Student: The target is L-2-amino-thiazoline-4-carboxylic acid hydrolase from Fusobacteriaceae.

Target sequence: MSKIKNEGKNQEKDVQLVRGAIEQRAAWLGLMYEEAKKQGKDIEDIARKAIFKCGCVRGKGFESVMKDHSIQEFKKAWLNENNTRFFEMEIVEDTEEALRLYFHHCPLVSGWVKQGFSDEDIEVLCDIAMDGDRGMASPFQDEFTFELGKTIAQGNCVCELNYIKNKK

Starting minibinder: GEITQDQLLEAIKVFQETDDPLDALVKVAKIFGLPDMTKESLLEAFDGDDDEELEMLFAMMALMQFDEALESGTPFTPDSFKELFQ

Backbone model:
């Protein structure tokens, strides 16, 4: 039995529909990973690069509405009342020096659990998928850096996502 | 115009129901009103180094764009989809 605990508290129907779509994205990544392993291919590096690129496109899209590369402008471009519900995001630090979030639910992990992946595989898949978040922050690496902490995929209660102002 | 949230969800279902990534992309192109995106034109865009894993990666990249559009609630257009393959 999996030791991952990932039951979300939000039961709104629109949230469940969007979570279902996110679970589908997770399913594709899982199936690609599993097939590559069967063929003895090292697909992980290629998958990370592709997912990073998708994240980078998303982050560059924020640039058009940002006044500068500050963490505050990034937060404004990224987060809103609607999209914080899908991962049940909690802002735990919001300063000029750091934006720190707890994600209390991960629909990606839900997708992999439903597909029957092992806890070990889910941890790998989660880290690969995090290249999307690494990519999303990368256009702003002159000002701040993304740091991943503990994750739900590792058996923790939350995912810790941190955006930390670079030292000069 | 804009691609609706119902069209995005329909596109996601195509990937659930279609085993071949290229066939799925062609079906999605039809949903988005892009008749010039055919199996032949997609293969040409991949420049002859067209292994199965590359096709799966493009399908996954498309799904990531669909998920982003659903999460943000911002408009997604047929041109946005087309640009993934350029």
């Amino acid at each position: 039995m999996s030791k991952i605990k990932n039951e979300g508290k939000n039961q709104e129907k629109d949230v469940q529909l969007v979570r279902g779509a996110i679970e589908q994205r997770a399913a594709w990544l899982g199936l690609m990973y599993e097939e590559a392993k069967k063929q003895g291919k090292d697909i992980e590096d290629i998958a990370r690069k592709a997912i990073f690129k998708c994240g980078c496109v998303r982050g560059k899209g924020f640039e058009s509405v940002m006044k500068d590369h500050s963490i505050q402008e990034f937060k404004k471009a990224w987060l809103n009342e609607n999209n914080t519900r899908f991962f049940e995001m909690e802002i735990v630090e919001d300063t000029e020096e750091a934006l720190r979030l707890y994600f209390h639910h991960c629909p990606l992990v839900s997708g992999w659990v439903k597909q029957g992946f092992s806890d070990e595989d889910i941890e790998v898949l989660c880290d690969i998928a995090m290249d999307g978040d690494r990519g999303m922050a990368s256009p702003f690496q002159d000002e701040f850096t993304f740091e991943l902490g503990k994750t739900i995929a590792q058996g923790n209660c939350v995912c810790e996502l941190n955006y930390i102002k670079n030292k000069k | 115009g804009e691609i609706t949230q119902d069209q995005l969800l329909e596109a996601i279902k195509v990937f659930q129901e279609t085993d071949d990534p290229l066939d799925a992309l062609v079906k999605v192109a039809k949903i988005f009103g892009l008749p010039d995106m055919t199996k032949e034109s997609l293969l040409e865009a991949f420049d002859g180094d067209d292994d199965e894993e590359l096709e799966m990666l493009f399908a996954m990249m498309a799904l990531m764009q669909f998920d982003e559009a659903l999460e943000s609630g911002t408009p997604f257009t047929p041109d946005s989809f087309k640009e993934l393959f350029q």

Tutor: Every structure and outcome here is a computed prediction, untested by experiment.

Student: The first step is Q65F in the binder's helix 4, where glutamine grazes target V57. What happens?

Tutor: It scores above the start and is kept. F65 has no steady target contact, but elsewhere binder F76 meets target R58, and binder E71 and E83 gain backbone hydrogen bonds to target N83 and K53. The benefit may be indirect, through how the binder settles.

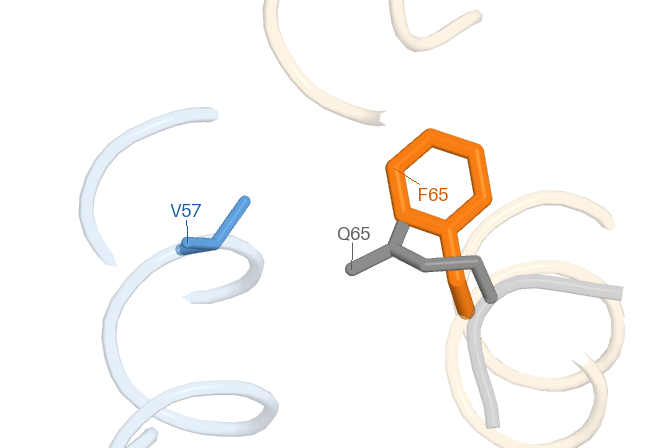
Q65F near target V57, with the old side chain gray, the new one orange and the target blue. Each close-up shows one of several predicted models, with close polar atoms joined by dashes; the text follows the consensus of the predictions, so the two can differ.

Student: What about E71M? This helix 4 glutamate forms a salt bridge with target R58, makes backbone hydrogen bonds to N80 and N83, and rests against N83 and F86.

Tutor: It comes out far behind the best design so far, and the prediction cannot place the binder with confidence. Losing a charge beside arginine may contribute, but there are no reliable new contacts to examine.

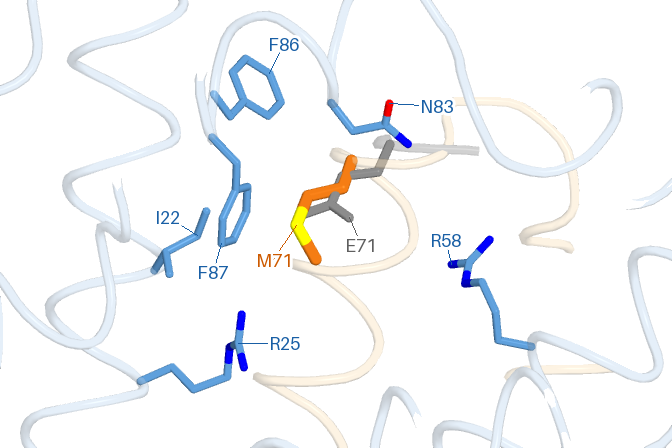
E71M among target I22, R25, R58, N83, F86 and F87.

Student: Suppose F15D, E68Y and E71S come together. Binder F15, in helix 1, touches target Q24 and W28; E68, in helix 4, leans on target R58; and E71 has the contacts just described.

Tutor: That variant is far inferior by the score, and its placement is uncertain. It removes an aromatic contact and both acids near target R58, any of which could matter.

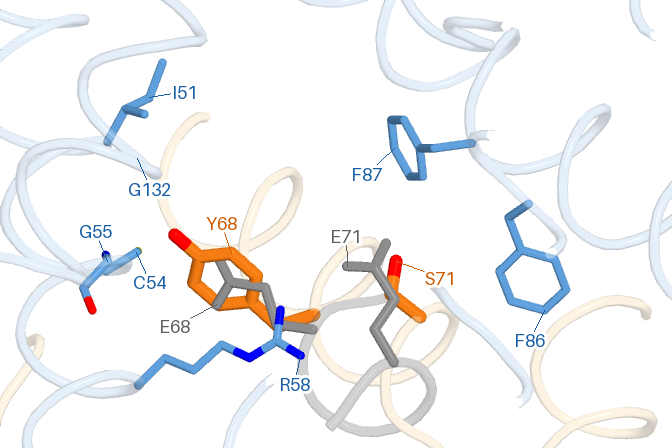
E71S and E68Y near target C54, R58, F86 and F87.

Student: And L63P, E83P and L84F? Binder L63, in helix 4, lies against target Q24, R25 and W28. In helix 5, E83 has its backbone bond to target K53, while L84 touches target C54 and V57.

Tutor: This scores below the best design so far, with no dependable binding arrangement. Proline lacks the backbone hydrogen that helices use, so distortion is plausible, though the larger ring at 84 could also contribute.

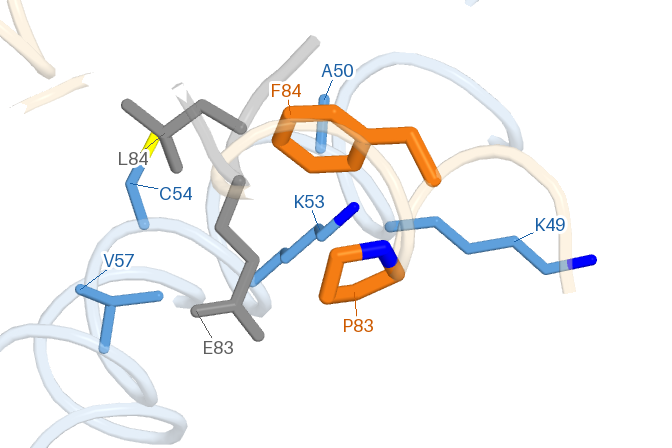
L84F and E83P, overlaid on the earlier pose, near target K53, C54 and V57.

Student: The next step pairs L57M with T74V. Binder L57, in helix 4, contacts target M32 and A50, and loop residue T74 brushes target G61, S64, V65 and A77.

Tutor: The pair comes out ahead in the prediction, and both carry forward. M57 additionally reaches target I46 and A47, while V74 nestles against target F62, V65 and A77. Better nonpolar packing may outweigh the loss of binder D51's salt bridge to target K41 and E71's bond to target N80. Neither substitution can take sole credit.

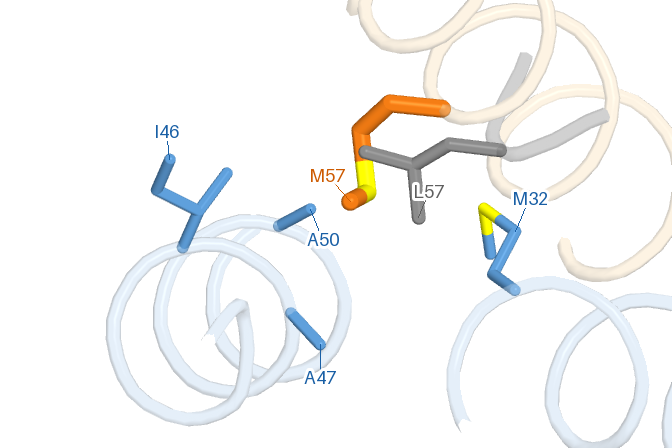
L57M beside target M32, I46, A47 and A50.

Student: E68D just shortens an acid that touches target C54 and R58. How does it fare?

Tutor: It is superior by the score and joins the best design so far. D68 stays against target R58 and now forms a salt bridge with it. The shorter side chain probably positions the same charge more suitably.

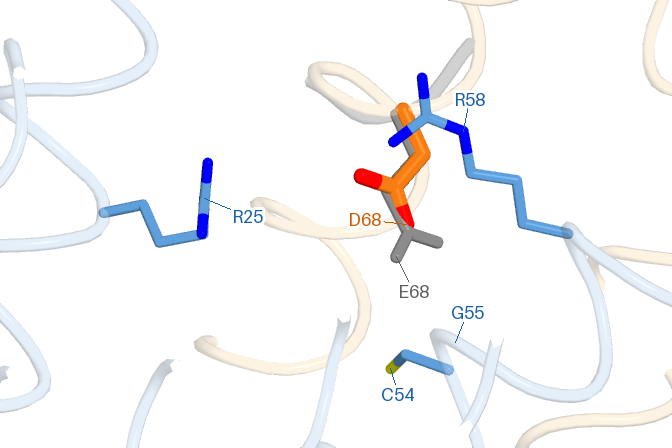
E68D with target R25, C54, G55 and R58.

Student: What does E71M do on this background, where the glutamate has a backbone bond to target N83 and touches F86?

Tutor: It scores far below the best design so far. M71 lies against target N83 and F86, with its backbone bond going to N80 instead, and binder L84 loses its backbone bond to target K53. E71 has no salt bridge to lose here, so a shifted fit may be responsible, though the contacts hardly explain so large a drop.

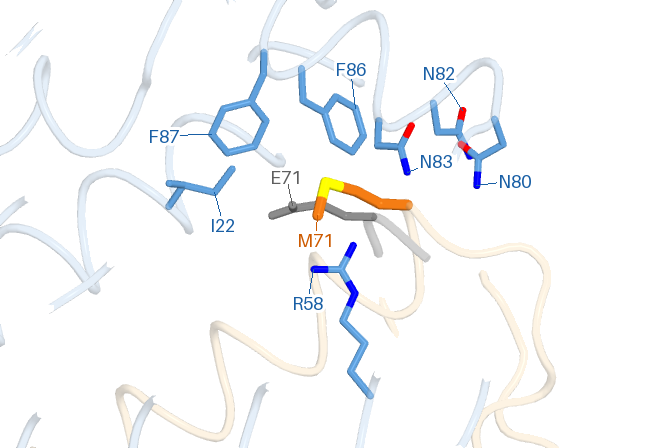
E71M near target R58, N80, N83 and F86.

Student: Then come E53R, M64F and F76Q. In helix 4, E53 pairs with target K41, and M64 sits against target R25, I51 and C54. Loop residue F76 touches target R58.

Tutor: The set falls far behind in the prediction, leaving the binder's position unresolved. Repulsion from target K41, crowding at binder position 64 and the missing ring at 76 are all possible causes.

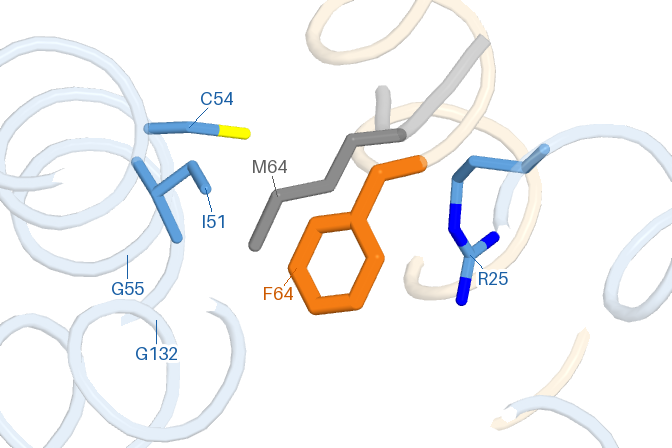
M64F beside target R25, I51 and C54.

Student: How about M56L, M57F and D68F, all in helix 4? M56 touches target W28 and M32, M57 touches target M32, I46, A47 and A50, and D68 pairs with target R58.

Tutor: By the score it is far inferior, and no trustworthy pose emerges. Branched or rigid side chains may fit less well than flexible methionines, and the acid for the salt bridge is gone. These effects cannot be separated.

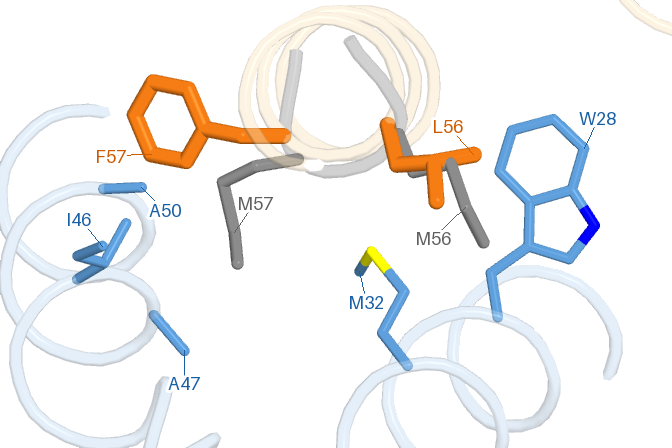
M57F and M56L near target W28, M32, I46, A47 and A50.

Student: What of Q16M with L63N? Binder Q16, in helix 1, skims target Q24, and L63 rests on target W28.

Tutor: Together they score far below the best design so far. M16 still only skims target Q24, and N63 makes just glancing contact with target R25 and W28. Binder E71 also trades its backbone bond from target N83 to N80. Reduced packing on the tryptophan may hurt in this setting, but L63N is not tested alone.

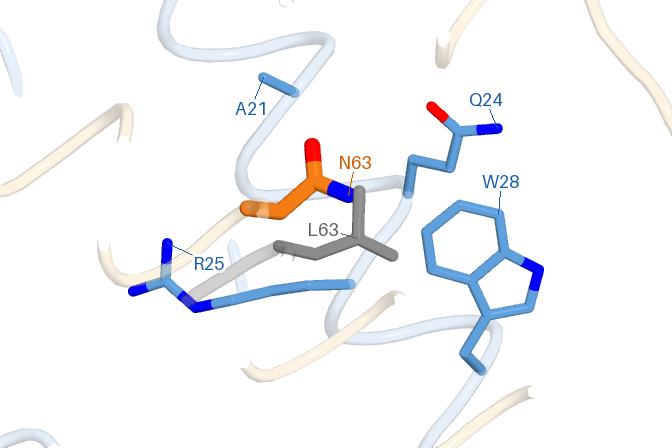
L63N with target A21, Q24, R25 and W28.

Student: Another step combines L63M, D68F and V74Q. Beforehand, L63 touches target W28, D68 pairs with target R58, and V74 meets target F62, V65 and A77.

Tutor: The prediction puts it far behind. M63 contacts target R25 and W28, and F68 contacts target C54 and R58, but the salt bridge disappears and Q74 has no lasting partner. The added packing apparently cannot replace a charge pair and the loop's nonpolar anchor.

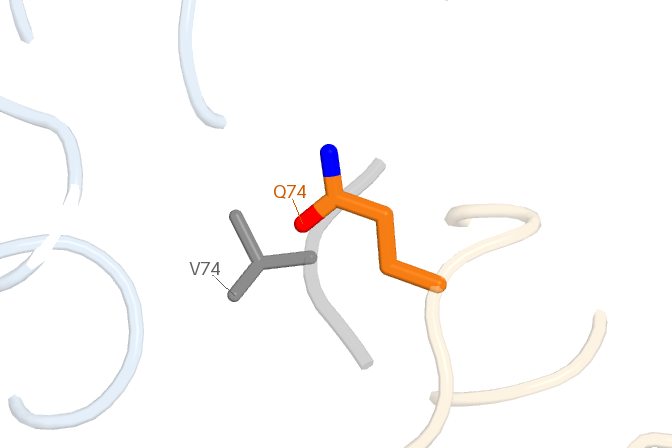
V74Q, with the old binder overlaid on the new pose and no target residue near enough to draw.

Student: Now take Q7E, E53M and E71M. Binder Q7, in helix 1, has no steady contact, E53 pairs with target K41, and E71 meets target N83 and F86.

Tutor: This scores above the best design so far, so all three are kept. E7 remains without a partner, while M53 lies against target M32, E35 and A36. M71 touches target I22, F86 and F87, with backbone bonds to R58 and N83. Binder S72 and G73 gain hydrogen bonds to target R58 and A77, although some packing is lost, including binder L63 on target W28. Since E71M alone scores far lower both times, its companions probably enable or compensate for it, with M53 the likelier contributor.

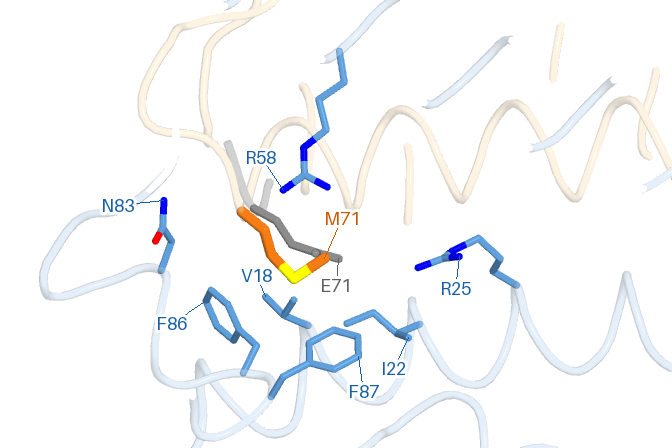
E71M among target I22, R58, N83, F86 and F87.

Student: What happens with L84E? The leucine has a backbone bond to target K53 and sits against C54 and V57.

Tutor: It is far inferior by the score, and the binder can no longer be placed reliably. A charge is probably costly on that nonpolar patch, and the leucine may also support the binder's own fold.

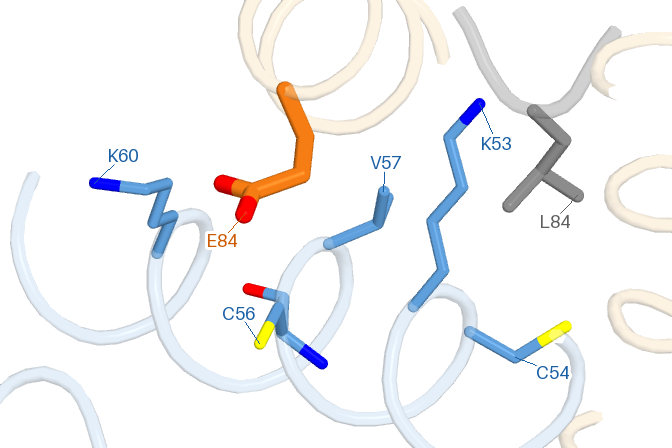
L84E, overlaid on the earlier pose, near target K53, C54, V57 and K60.

Student: Consider M53L, M71E and S80D. M53 touches target M32, E35 and A36; M71 lies against target I22, F86 and F87; and S80, in helix 5, grazes target V57.

Tutor: These come out far behind in the prediction. L53 keeps the same neighbors, and E71 forms a salt bridge with target R25 but gives up I22 and F87. D80 has no stable contact, and binder E83 loses its backbone bond to target K53. A disturbed helix 5 is possible, but the contacts single out no cause.

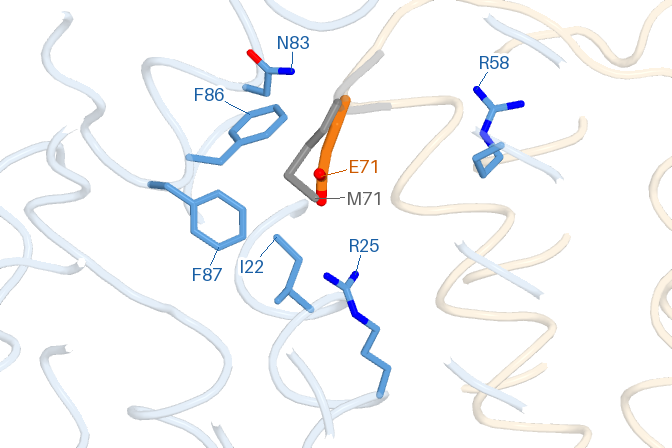
M71E near target I22, R25, N83, F86 and F87.

Student: And M71E with L63N and D67T? L63 now touches target Q24 and R25. D67, also in helix 4, contacts target A21 and I22 and forms a salt bridge with R25. M71 is as before.

Tutor: This combination is superior by the score and becomes the best design so far. N63 rests against target R25, T67 hydrogen-bonds to it while keeping target A21 and I22, and binder E71 and D68 both form salt bridges with it. Binder M60 also gains target W28. The polar groups may be better arranged around the arginine. Both L63N and M71E also appear in lower-scoring sets, so accompanying substitutions matter.

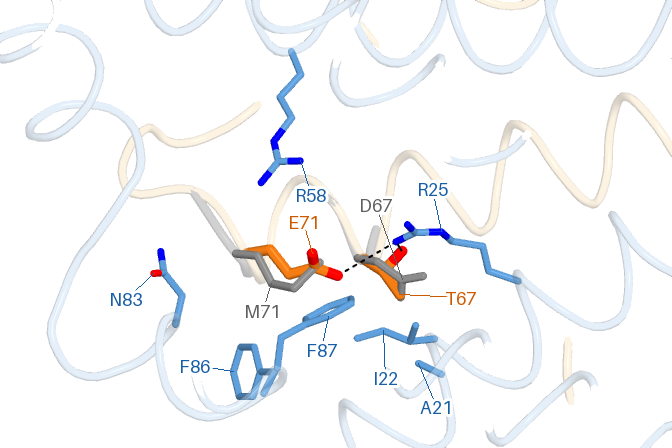
M71E and D67T with target A21, I22, R25, R58 and F86.

Student: What if T67D restores the acid, replacing the threonine that touches target A21 and I22 and hydrogen-bonds to R25?

Tutor: It scores below the best design so far, so threonine stays. D67 forms a salt bridge with target R25, and binder E71 gains one with target R58. However, binder D68 loses its bridge to R25, and binder I12 and M60 lose target A21 and W28, respectively. Another acid may compete for the arginine and shift the packing.

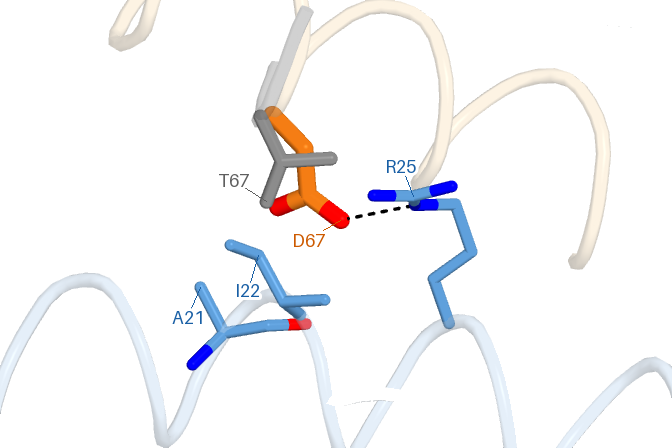
T67D beside target A21, I22 and R25.

Student: How do M56K and L70V fare? In helix 4, M56 contacts target W28, L31, M32 and E35, and L70 touches target V18.

Tutor: They come out far behind in the prediction. K56 retains only target M32, with no salt bridge to E35. V70 leaves target V18 for F86 and a backbone bond to N82. Putting a charge on a largely nonpolar surface is a likely cost, though V70 may share responsibility.

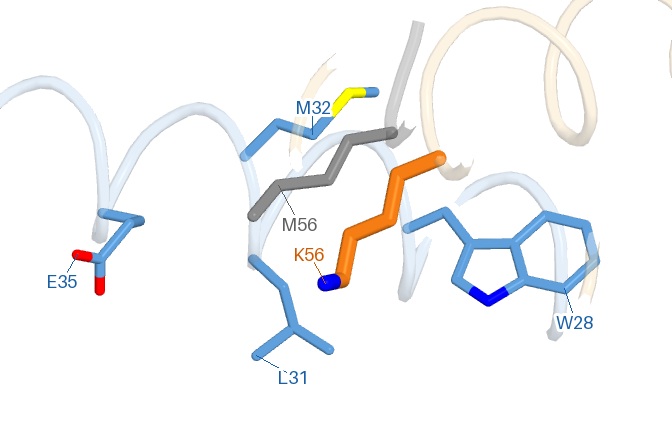
M56K with target W28, L31, M32 and E35.

Student: Which design is best overall?

Tutor: The one from the L63N, D67T and M71E step. It scores far above the start and has a confidently predicted interface. It carries Q7E, E53M, L57M, L63N, Q65F, D67T, E68D and T74V, with position 71 back at glutamate.

Final sequence: GEITQDELLEAIKVFQETDDPLDALVKVAKIFGLPDMTKESLLEAFDGDDDEMLEMMFAMMANMFFTDALESGVPFTPDSFKELFQ

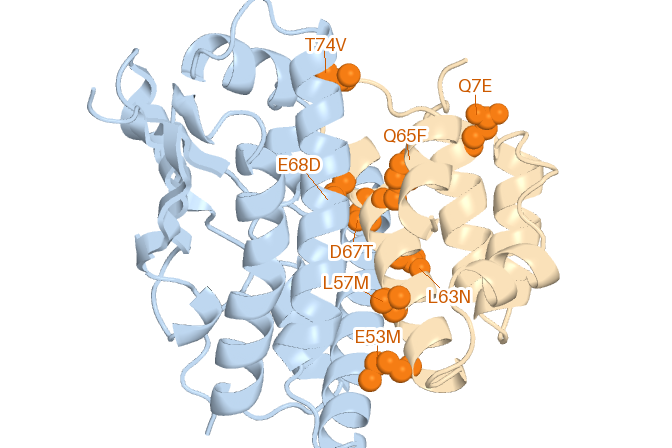
The final complex, with the target pale blue, the binder pale orange and side chains that differ from the start as orange spheres.

Student: So what does this target want from a binder?

Tutor: The predictions favor a helix 4 that begins nonpolar and turns polar. Flexible methionines at binder positions 53, 56, 57, 60, 61 and 64 cover the surface around target W28, M32, A50, I51 and C54. Farther along, target R25 and R58 suit a neutral hydrogen-bonding threonine at 67, a short acid at 68 and glutamate at 71, where methionine is favored only alongside other substitutions. Beyond that helix, nonpolar V74 meets target F62, V65 and A77, F76 leans on target R58, and L84 covers target C54 and V57. Phenylalanine at 65 seems to help indirectly.

The clearest things to avoid are glutamate at 84 and an extra acid at 67 once 68 and 71 engage target R25. Less certainly, because they come in groups, the predictions disfavor helix prolines, aromatic rings at 57, 64 or 68, lysine at 56 and glutamine at 74.